# Designing a minibinder for a Pseudooceanicola DUF695 protein

The target is a DUF695 domain-containing protein from Pseudooceanicola: MLGFIFGRKAPFAPPEDWQDLQVPGPSGLRLTVNRALETWDKRFDFGVLLRIRLARPNGPDPGPFQTRLLALGAPEGRALLAAVLAETDGWVFYCYSVSLHEAQTLQEALTGEFPGPAVAISVERDNFWQVYRELLTS

The starting binder is: GEKRLPLGRDGDRIYYLVYDPDKKSRGDYVDVSAYYYDTDDGKTYKLATFQTSEDFLENNRESLFNLARD

Structure prediction before any mutation:
């Protein structure tokens, strides 16, 4: 049954409800979050968190970067974008991937396309989406 | 009232979930806490809190066990 589905999969389309939230704190950080994922039980298939930090002023612009991130993360549900945090010194993109292998594939693609220290990526397991929940409740 | 949903035992750890089907947090979703009891030290450890439907909990126990012990 695996791979029997004609060698291709239906387009990956997670539900979307993007909202802007104020993050408590002295700087008034801005969080843009996909709130639809909070009640989407398939999110538990994406147990590996990537935190992708863009540093200003030397890093890529966040809009074009996000466009490439979404394109590179689309195949086979490699990753989905859950939130973007705008910080004083840059941006943090929070993406969830189906596996460590797919997360590392995305990491390699991004560092190849955006070389240099101004794009920093960390990968960690977050099977129950605790980081996402903390973003919504902090 | 509050329910405990056993997930399984992996070595010295007994995994389970706790939720209250009478207390919905967003629509038909319940707040769920995941724990394990460590038979070596006799202590309970909280792993996570999350929301999901009661149907997901009842129909996905093996997957939830795998997520909890990972």
């Amino acid at each position: 049954m695996l791979g029997f589905i004609f060698g291709r999969k239906a387009p990956f389309a997670p539900p979307e409800d993007w909202q802007d939230l104020q993050v408590p704190g002295p700087s008034g950080l801005r969080l843009t979050v996909n709130r639809a994922l909070e009640t989407w039980d398939k999110r538990f298939d994406f147990g590996v968190l990537l935190r992708i930090r863009l540093a200003r002023p030397n890093g890529p612009d966040p809009g074009p970067f996000q466009t490439r991130l979404l394109a590179l993360g689309a195949p086979e549900g490699r990753a989905l974008l859950a939130a973007v945090l705008a910080e004083t010194d840059g941006w943090v993109f929070y993406c969830y991937s189906v596996s460590l292998h797919e997360a590392q594939t995305l990491q390699e693609a991004l560092t190849g396309e955006f070389p240099g220290p101004a794009v920093a990526i960390s990968v960690e397991r977050d099977n129950f989406w605790q980081v996402y929940r903390e973003l919504l409740t902090s | 009232g509050e329910k405990r949903l056993p997930l399984g035992r992996d070595g010295d750890r007994i995994y389970y979930l706790v939720y209250d089907p009478d207390k919905k947090s967003r629509g038909d979703y319940v707040d769920v806490s995941a724990y394990y009891y460590d038979t070596d030290d006799g202590k309970t450890y909280k792993l996570a809190t999350f929301q999901t439907s009661e149907d997901f909990l009842e129909n996905n126990r093996e997957s939830l066990f795998n997520l909890a012990r990972d």

Every structure and binding outcome here is a computer prediction, not a measurement.

## The binder's loop, strands and helix

Q: The binder's loop residue R26 salt-bridges target E38 and rests against T39, near the like-charged R35. Its strand residue T52 hydrogen-bonds to target D41. Would I regret ordering R26K/T52A?

A: No, predicted binding improves, and this becomes the baseline. K26 leans on T39, while A52 only grazes D41 and F44. Losing polar contacts does not explain a gain, and neither mutation can be credited alone.

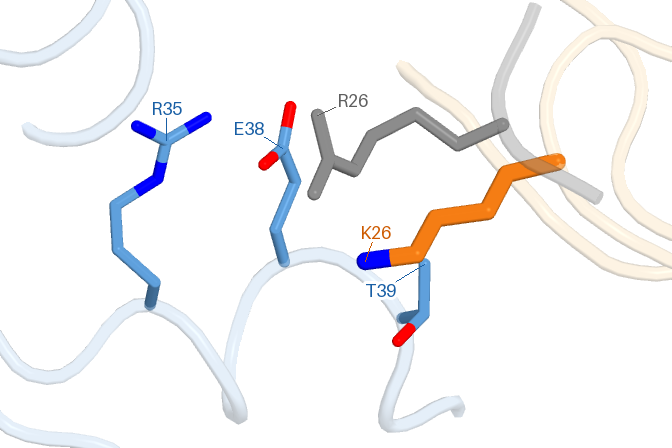
R26K near target R35, E38 and T39, with the old side chain gray, the new one orange and the target's residues blue. Dashes in these pictures mark polar contacts in a single prediction; the text counts only contacts that most of the models share.

Q: In the binder's helix, F56 packs against target D41 and F44, and L67 against N127 and F128. How would a version with F56Y/L67N compare?

A: Its predicted affinity is lower, so the baseline stays. Both positions keep their partners, and N67 adds a hydrogen bond to F44's backbone. That bond may not repay replacing a greasy leucine beside F128, though the tyrosine could also contribute.

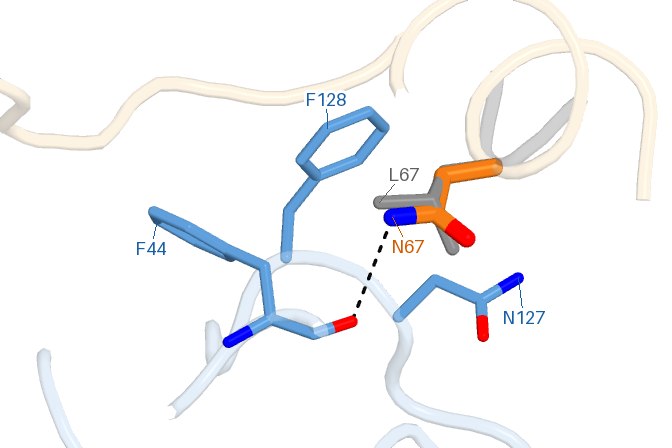
L67N with target F44, N127 and F128.

Q: The binder's loop residue Y29 lies against target T39 and D41, hydrogen-bonding to T39's backbone. A34, on the third strand, has no steady contact. Is the binder improved by Y29A/A34L?

A: It appears so in the prediction, and both mutations carry forward. A29 retains only a contact with T39, but L34 reaches target F128, and binder Q51 settles against E38. Leucine covering an aromatic ring is a plausible source of the gain, although this trial does not isolate it.

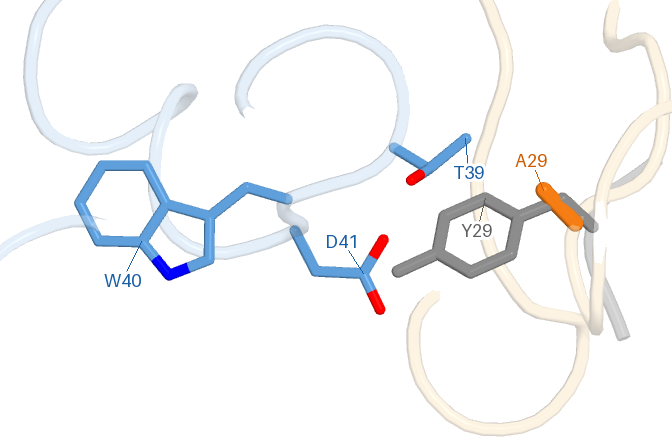
Y29A with target T39, W40 and D41.

## The binder's fourth strand

Q: Binder A48 sits against target F128 and Q130. Its neighbour T49 makes a backbone hydrogen bond to Q130, and both packs against and hydrogen-bonds to R133. Is A48I/T49S an order I'd regret?

A: Probably; predicted binding gets much worse, and the pair is dropped. I48 touches the same residues, but S49 has only a backbone bond to R133, and binder Q51 leaves E38. A bulkier isoleucine or the loss of threonine's methyl group may unsettle the strand.

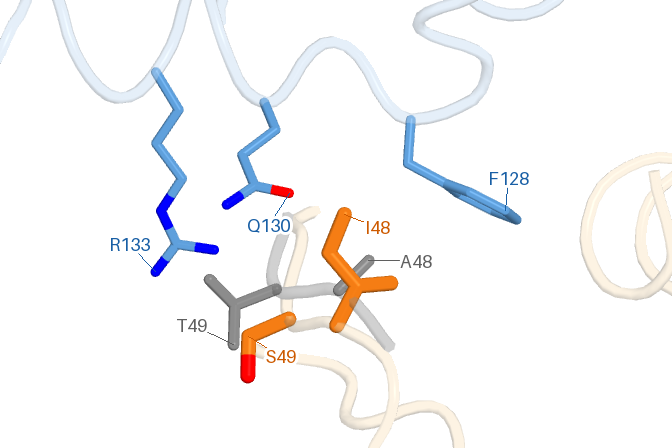
A48I and T49S with target F128, Q130 and R133.

Q: Binder F50 contacts target F44 and F128, while S53, just past the strand, hydrogen-bonds to target D41. Imagine the baseline with F50V/S53R. How would its affinity compare?

A: It is predicted to be comparable, so the baseline stands. V50 still reaches both rings, and R53 forms a salt bridge with D41, while binder T49 loses a hydrogen bond to R133. Either both mutations are tolerated, or the new charge pair offsets the smaller hydrophobic side chain.

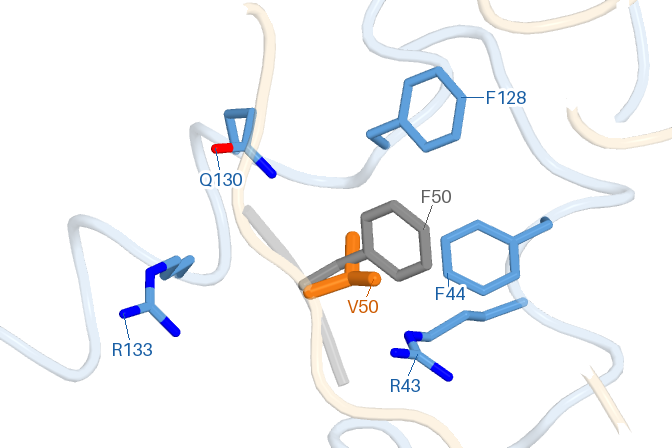
F50V with target R43, F44, F128, Q130 and R133.

Q: Binder Q51 rests on target E38 and makes a backbone hydrogen bond to R43. Does Q51L improve the design?

A: The prediction says yes, making this the new baseline. L51 keeps both contacts and adds packing against T39. Elsewhere, binder D31 gains a salt bridge to target R133, while A29 leaves T39 and S53 loses a bond to D41. Leucine probably suits the nonpolar portions of E38 and T39: even polar residues offer carbon to pack against.

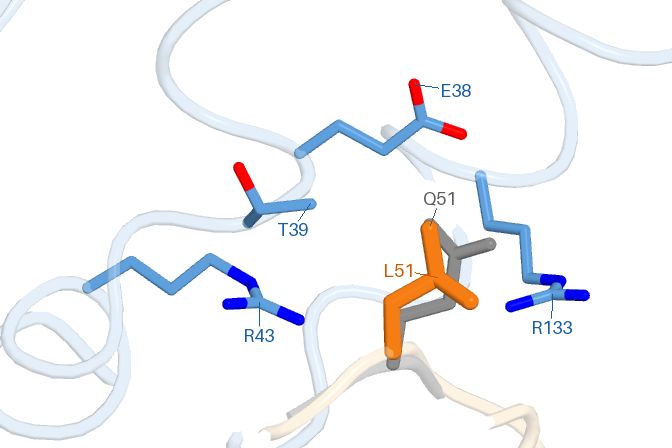
Q51L with target E38, T39, R43 and R133.

## Around the target's phenylalanines

Q: Binder L34 and A68 both touch target F128, one from a strand and one from the helix. Would I regret ordering L34D/A68M?

A: Probably, since predicted binding falls sharply, and neither is kept. D34 hardly reaches F128, while M68 stays against it. Trading hydrophobic cover for a carboxylate beside the ring is a likely cost, though the longer methionine may also fit poorly.

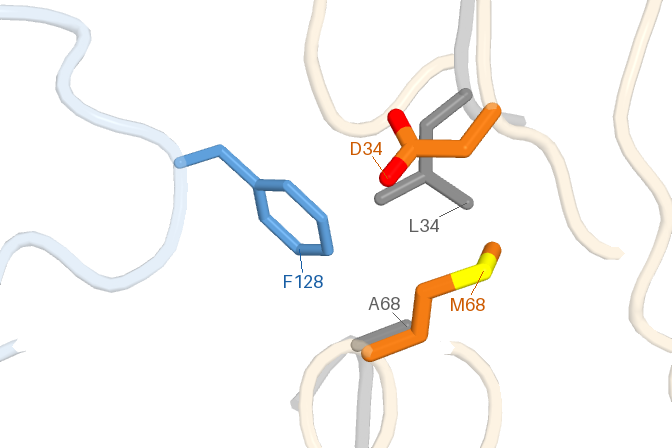
L34D and A68M with target F128.

Q: Binder A48 contacts target F128 and Q130, and binder F56 contacts target D41 and F44. How would a version differing only by A48V/F56Y compare?

A: Modelled affinity is roughly unchanged, and the baseline holds. Both new side chains keep the old partners. Binder S53 gains a backbone bond to D41, while L51 slips off T39. These modest enlargements seem tolerable together, hinting that L67N drove the earlier loss alongside F56Y.

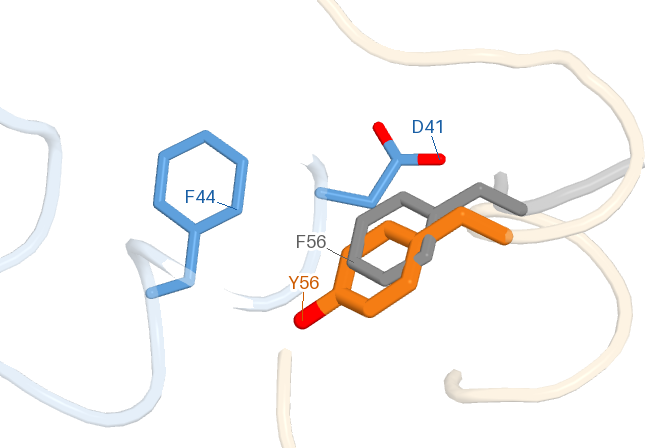
F56Y with target D41 and F44.

## The binder's charged positions

Q: In the current baseline, binder K26 salt-bridges target E38 and touches T39, close to R35. Is the binder improved by the reversion K26R?

A: It appears not; predicted binding is about the same, so K26 stays. Arginine makes the same contacts, and either positive side chain seems to serve. This hints that T52A mattered more in the first trial, though the design has changed since then.

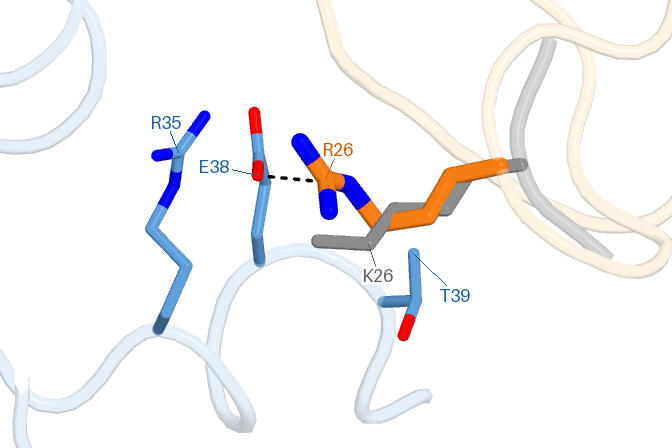
K26R with target R35, E38 and T39.

Q: The binder's C-terminal D70 packs against and salt-bridges target R125, and hydrogen-bonds to N127. Is D70M something I'd regret ordering?

A: Not really; predicted binding is essentially unchanged, and the baseline keeps D70. M70 lies against R125 but loses both polar interactions. At a chain end, where water probably competes for them, those bonds may be worth little.

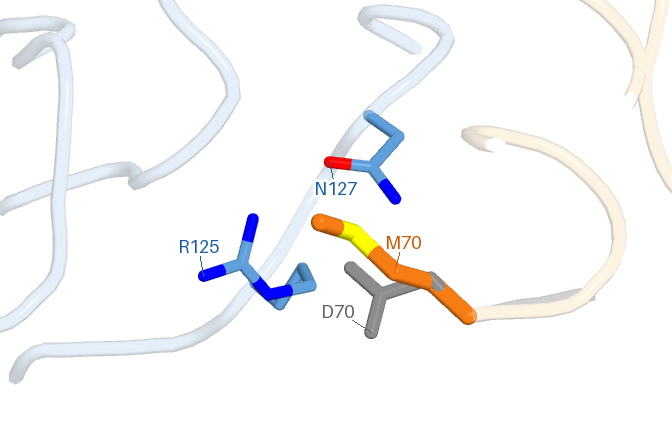
D70M with target R125 and N127.

Q: Binder D31, on the third strand, forms a salt bridge with target R133. Picture the baseline with D31E. How would it compare?

A: Expected affinity is comparable, and D31 remains. Glutamate preserves the salt bridge, suggesting that the flexible arginine can accommodate an acid of either length.

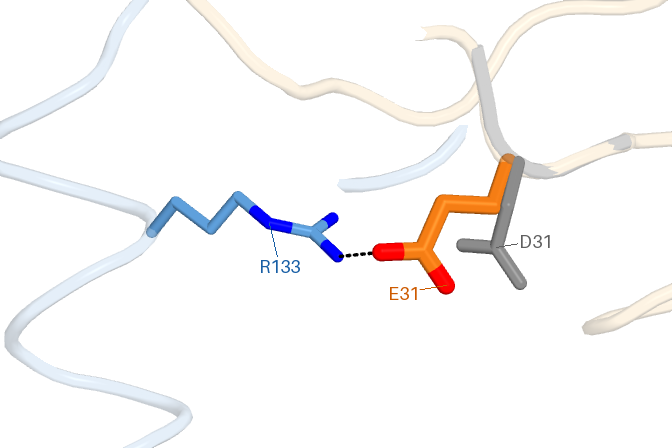
D31E with target R133.

## The binder's helix and its neighbours

Q: Binder F56 rests against target D41 and F44, while binder D70 pairs with target R125 and N127. Is the design improved by F56E/D70N?

A: It appears not; predicted binding is far worse, and the pair is discarded. E56 gains a salt bridge to target R43 but loses F44 and sits against the negative D41. N70 only brushes N127. Since D70M gave up its polar bonds without harm, replacing the aromatic ring with an acid is the likelier cause.

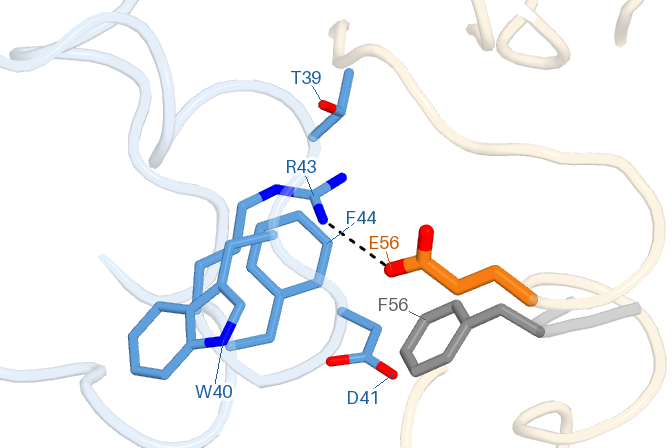
F56E with target T39, W40, D41, R43 and F44.

Q: Binder A52 has no lasting target contact, and binder F56 packs against target D41 and F44. Would I regret ordering A52V/F56W?

A: Probably; computed binding worsens, so the baseline stays. V52 now touches F44, and W56 keeps the old partners. The contacts show no obvious fault, but two larger side chains may crowd the same target ring.

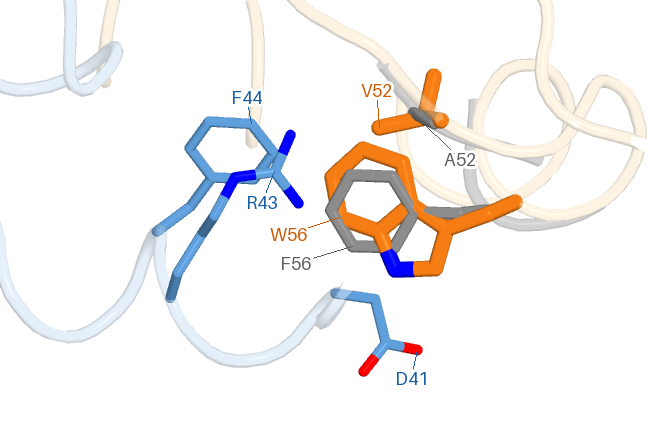
A52V and F56W with target D41, R43 and F44.

Q: Binder A52 stands clear of the target, while binder D70 salt-bridges target R125 and hydrogen-bonds to N127. How would a version with A52L/D70E compare?

A: Its predicted affinity is much lower, and neither mutation is adopted. E70 preserves the aspartate's contacts. L52 moves against target D41 and F44, and binder F56 loses F44. The leucine may be displacing a better partner, which fits the other results favoring a small residue at 52.

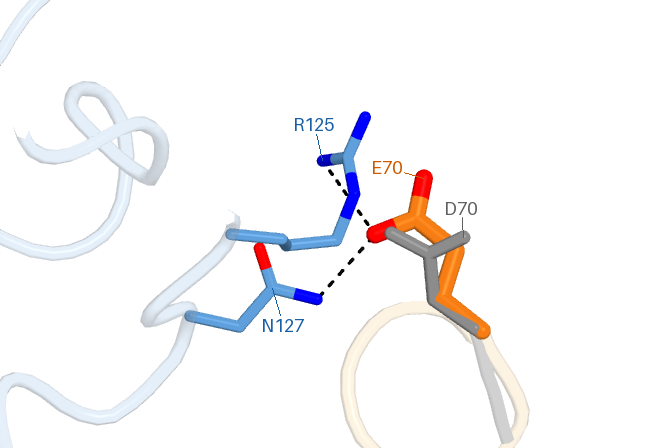
D70E with target R125 and N127.

Q: In the binder's helix, F56 touches target D41 and F44, and A68 touches target F128. Does F56Y/A68G improve the binder?

A: Apparently not; predicted binding weakens, and the baseline is retained. Y56 keeps its partners, but G68 scarcely meets F128. Because tyrosine was tolerated alongside A48V, glycine is the stronger suspect: it removes a packing methyl group and tends to loosen helices.

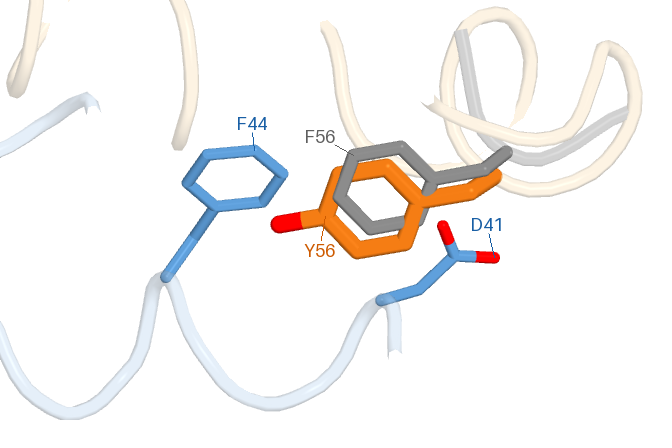
F56Y with target D41 and F44.

Q: Binder L51 packs against target E38 and T39, with a backbone bond to R43, and binder A68 sits on target F128. Is L51I/A68H an order I'd regret?

A: Probably; predicted binding drops steeply, so the baseline stands. I51 keeps E38 and the backbone bond but loses T39, while H68 makes little contact with F128. Isoleucine's earlier branch and histidine's polar bulk could each spoil the fit.

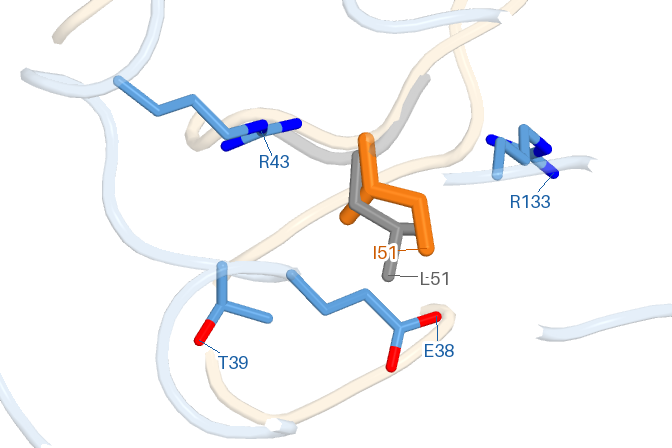
L51I with target E38, T39, R43 and R133.

## What the target wants

The best design carries R26K/Y29A/A34L/Q51L/T52A and is predicted to bind far better than the start, through a confidently modelled interface: GEKRLPLGRDGDRIYYLVYDPDKKSKGDAVDVSLYYYDTDDGKTYKLATFLASEDFLENNRESLFNLARD

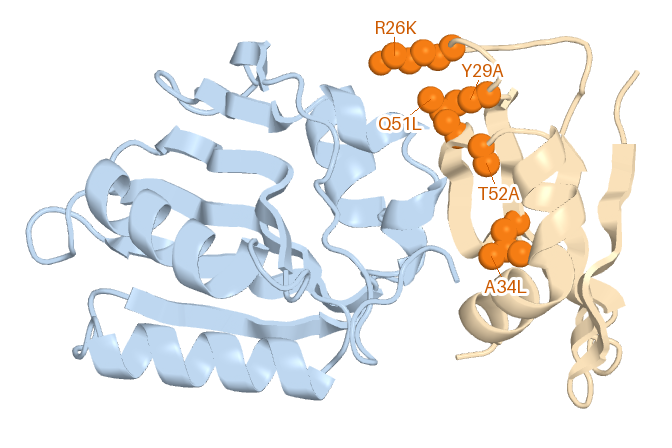
The final complex, with the target pale blue, the binder pale orange and the side chains that differ from the start as orange spheres.

The predictions favor hydrophobic cover for target F44 and F128. Binder L34, A48, F50, L67 and A68 surround F128, while F50 and F56 meet F44. Position 56 appears to suit phenylalanine, with tyrosine tolerated in one pairing. Alanine is the safest choice at 68, where methionine, glycine and histidine all appear in designs predicted to bind worse.

The binder's fourth strand supplies backbone hydrogen bonds, from T49 to target Q130 and from L51 to target R43. The predictions favor keeping threonine at 49, a small side chain at 48 and alanine at 52. Leucine at 51, against target E38 and T39, is the only gain traced to a single mutation.

The charged positions look more forgiving. Binder 26 accepts lysine or arginine opposite target E38, 31 accepts either acid opposite target R133, and 70 can give up its salt bridge to target R125.

The predictions argue against polar or acidic replacements at binder 34, 56 and 67, and against added bulk at 52, although all of these were tried only in pairs. Around the target's two phenylalanines, they favor well-fitted nonpolar packing over an extra hydrogen bond or salt bridge.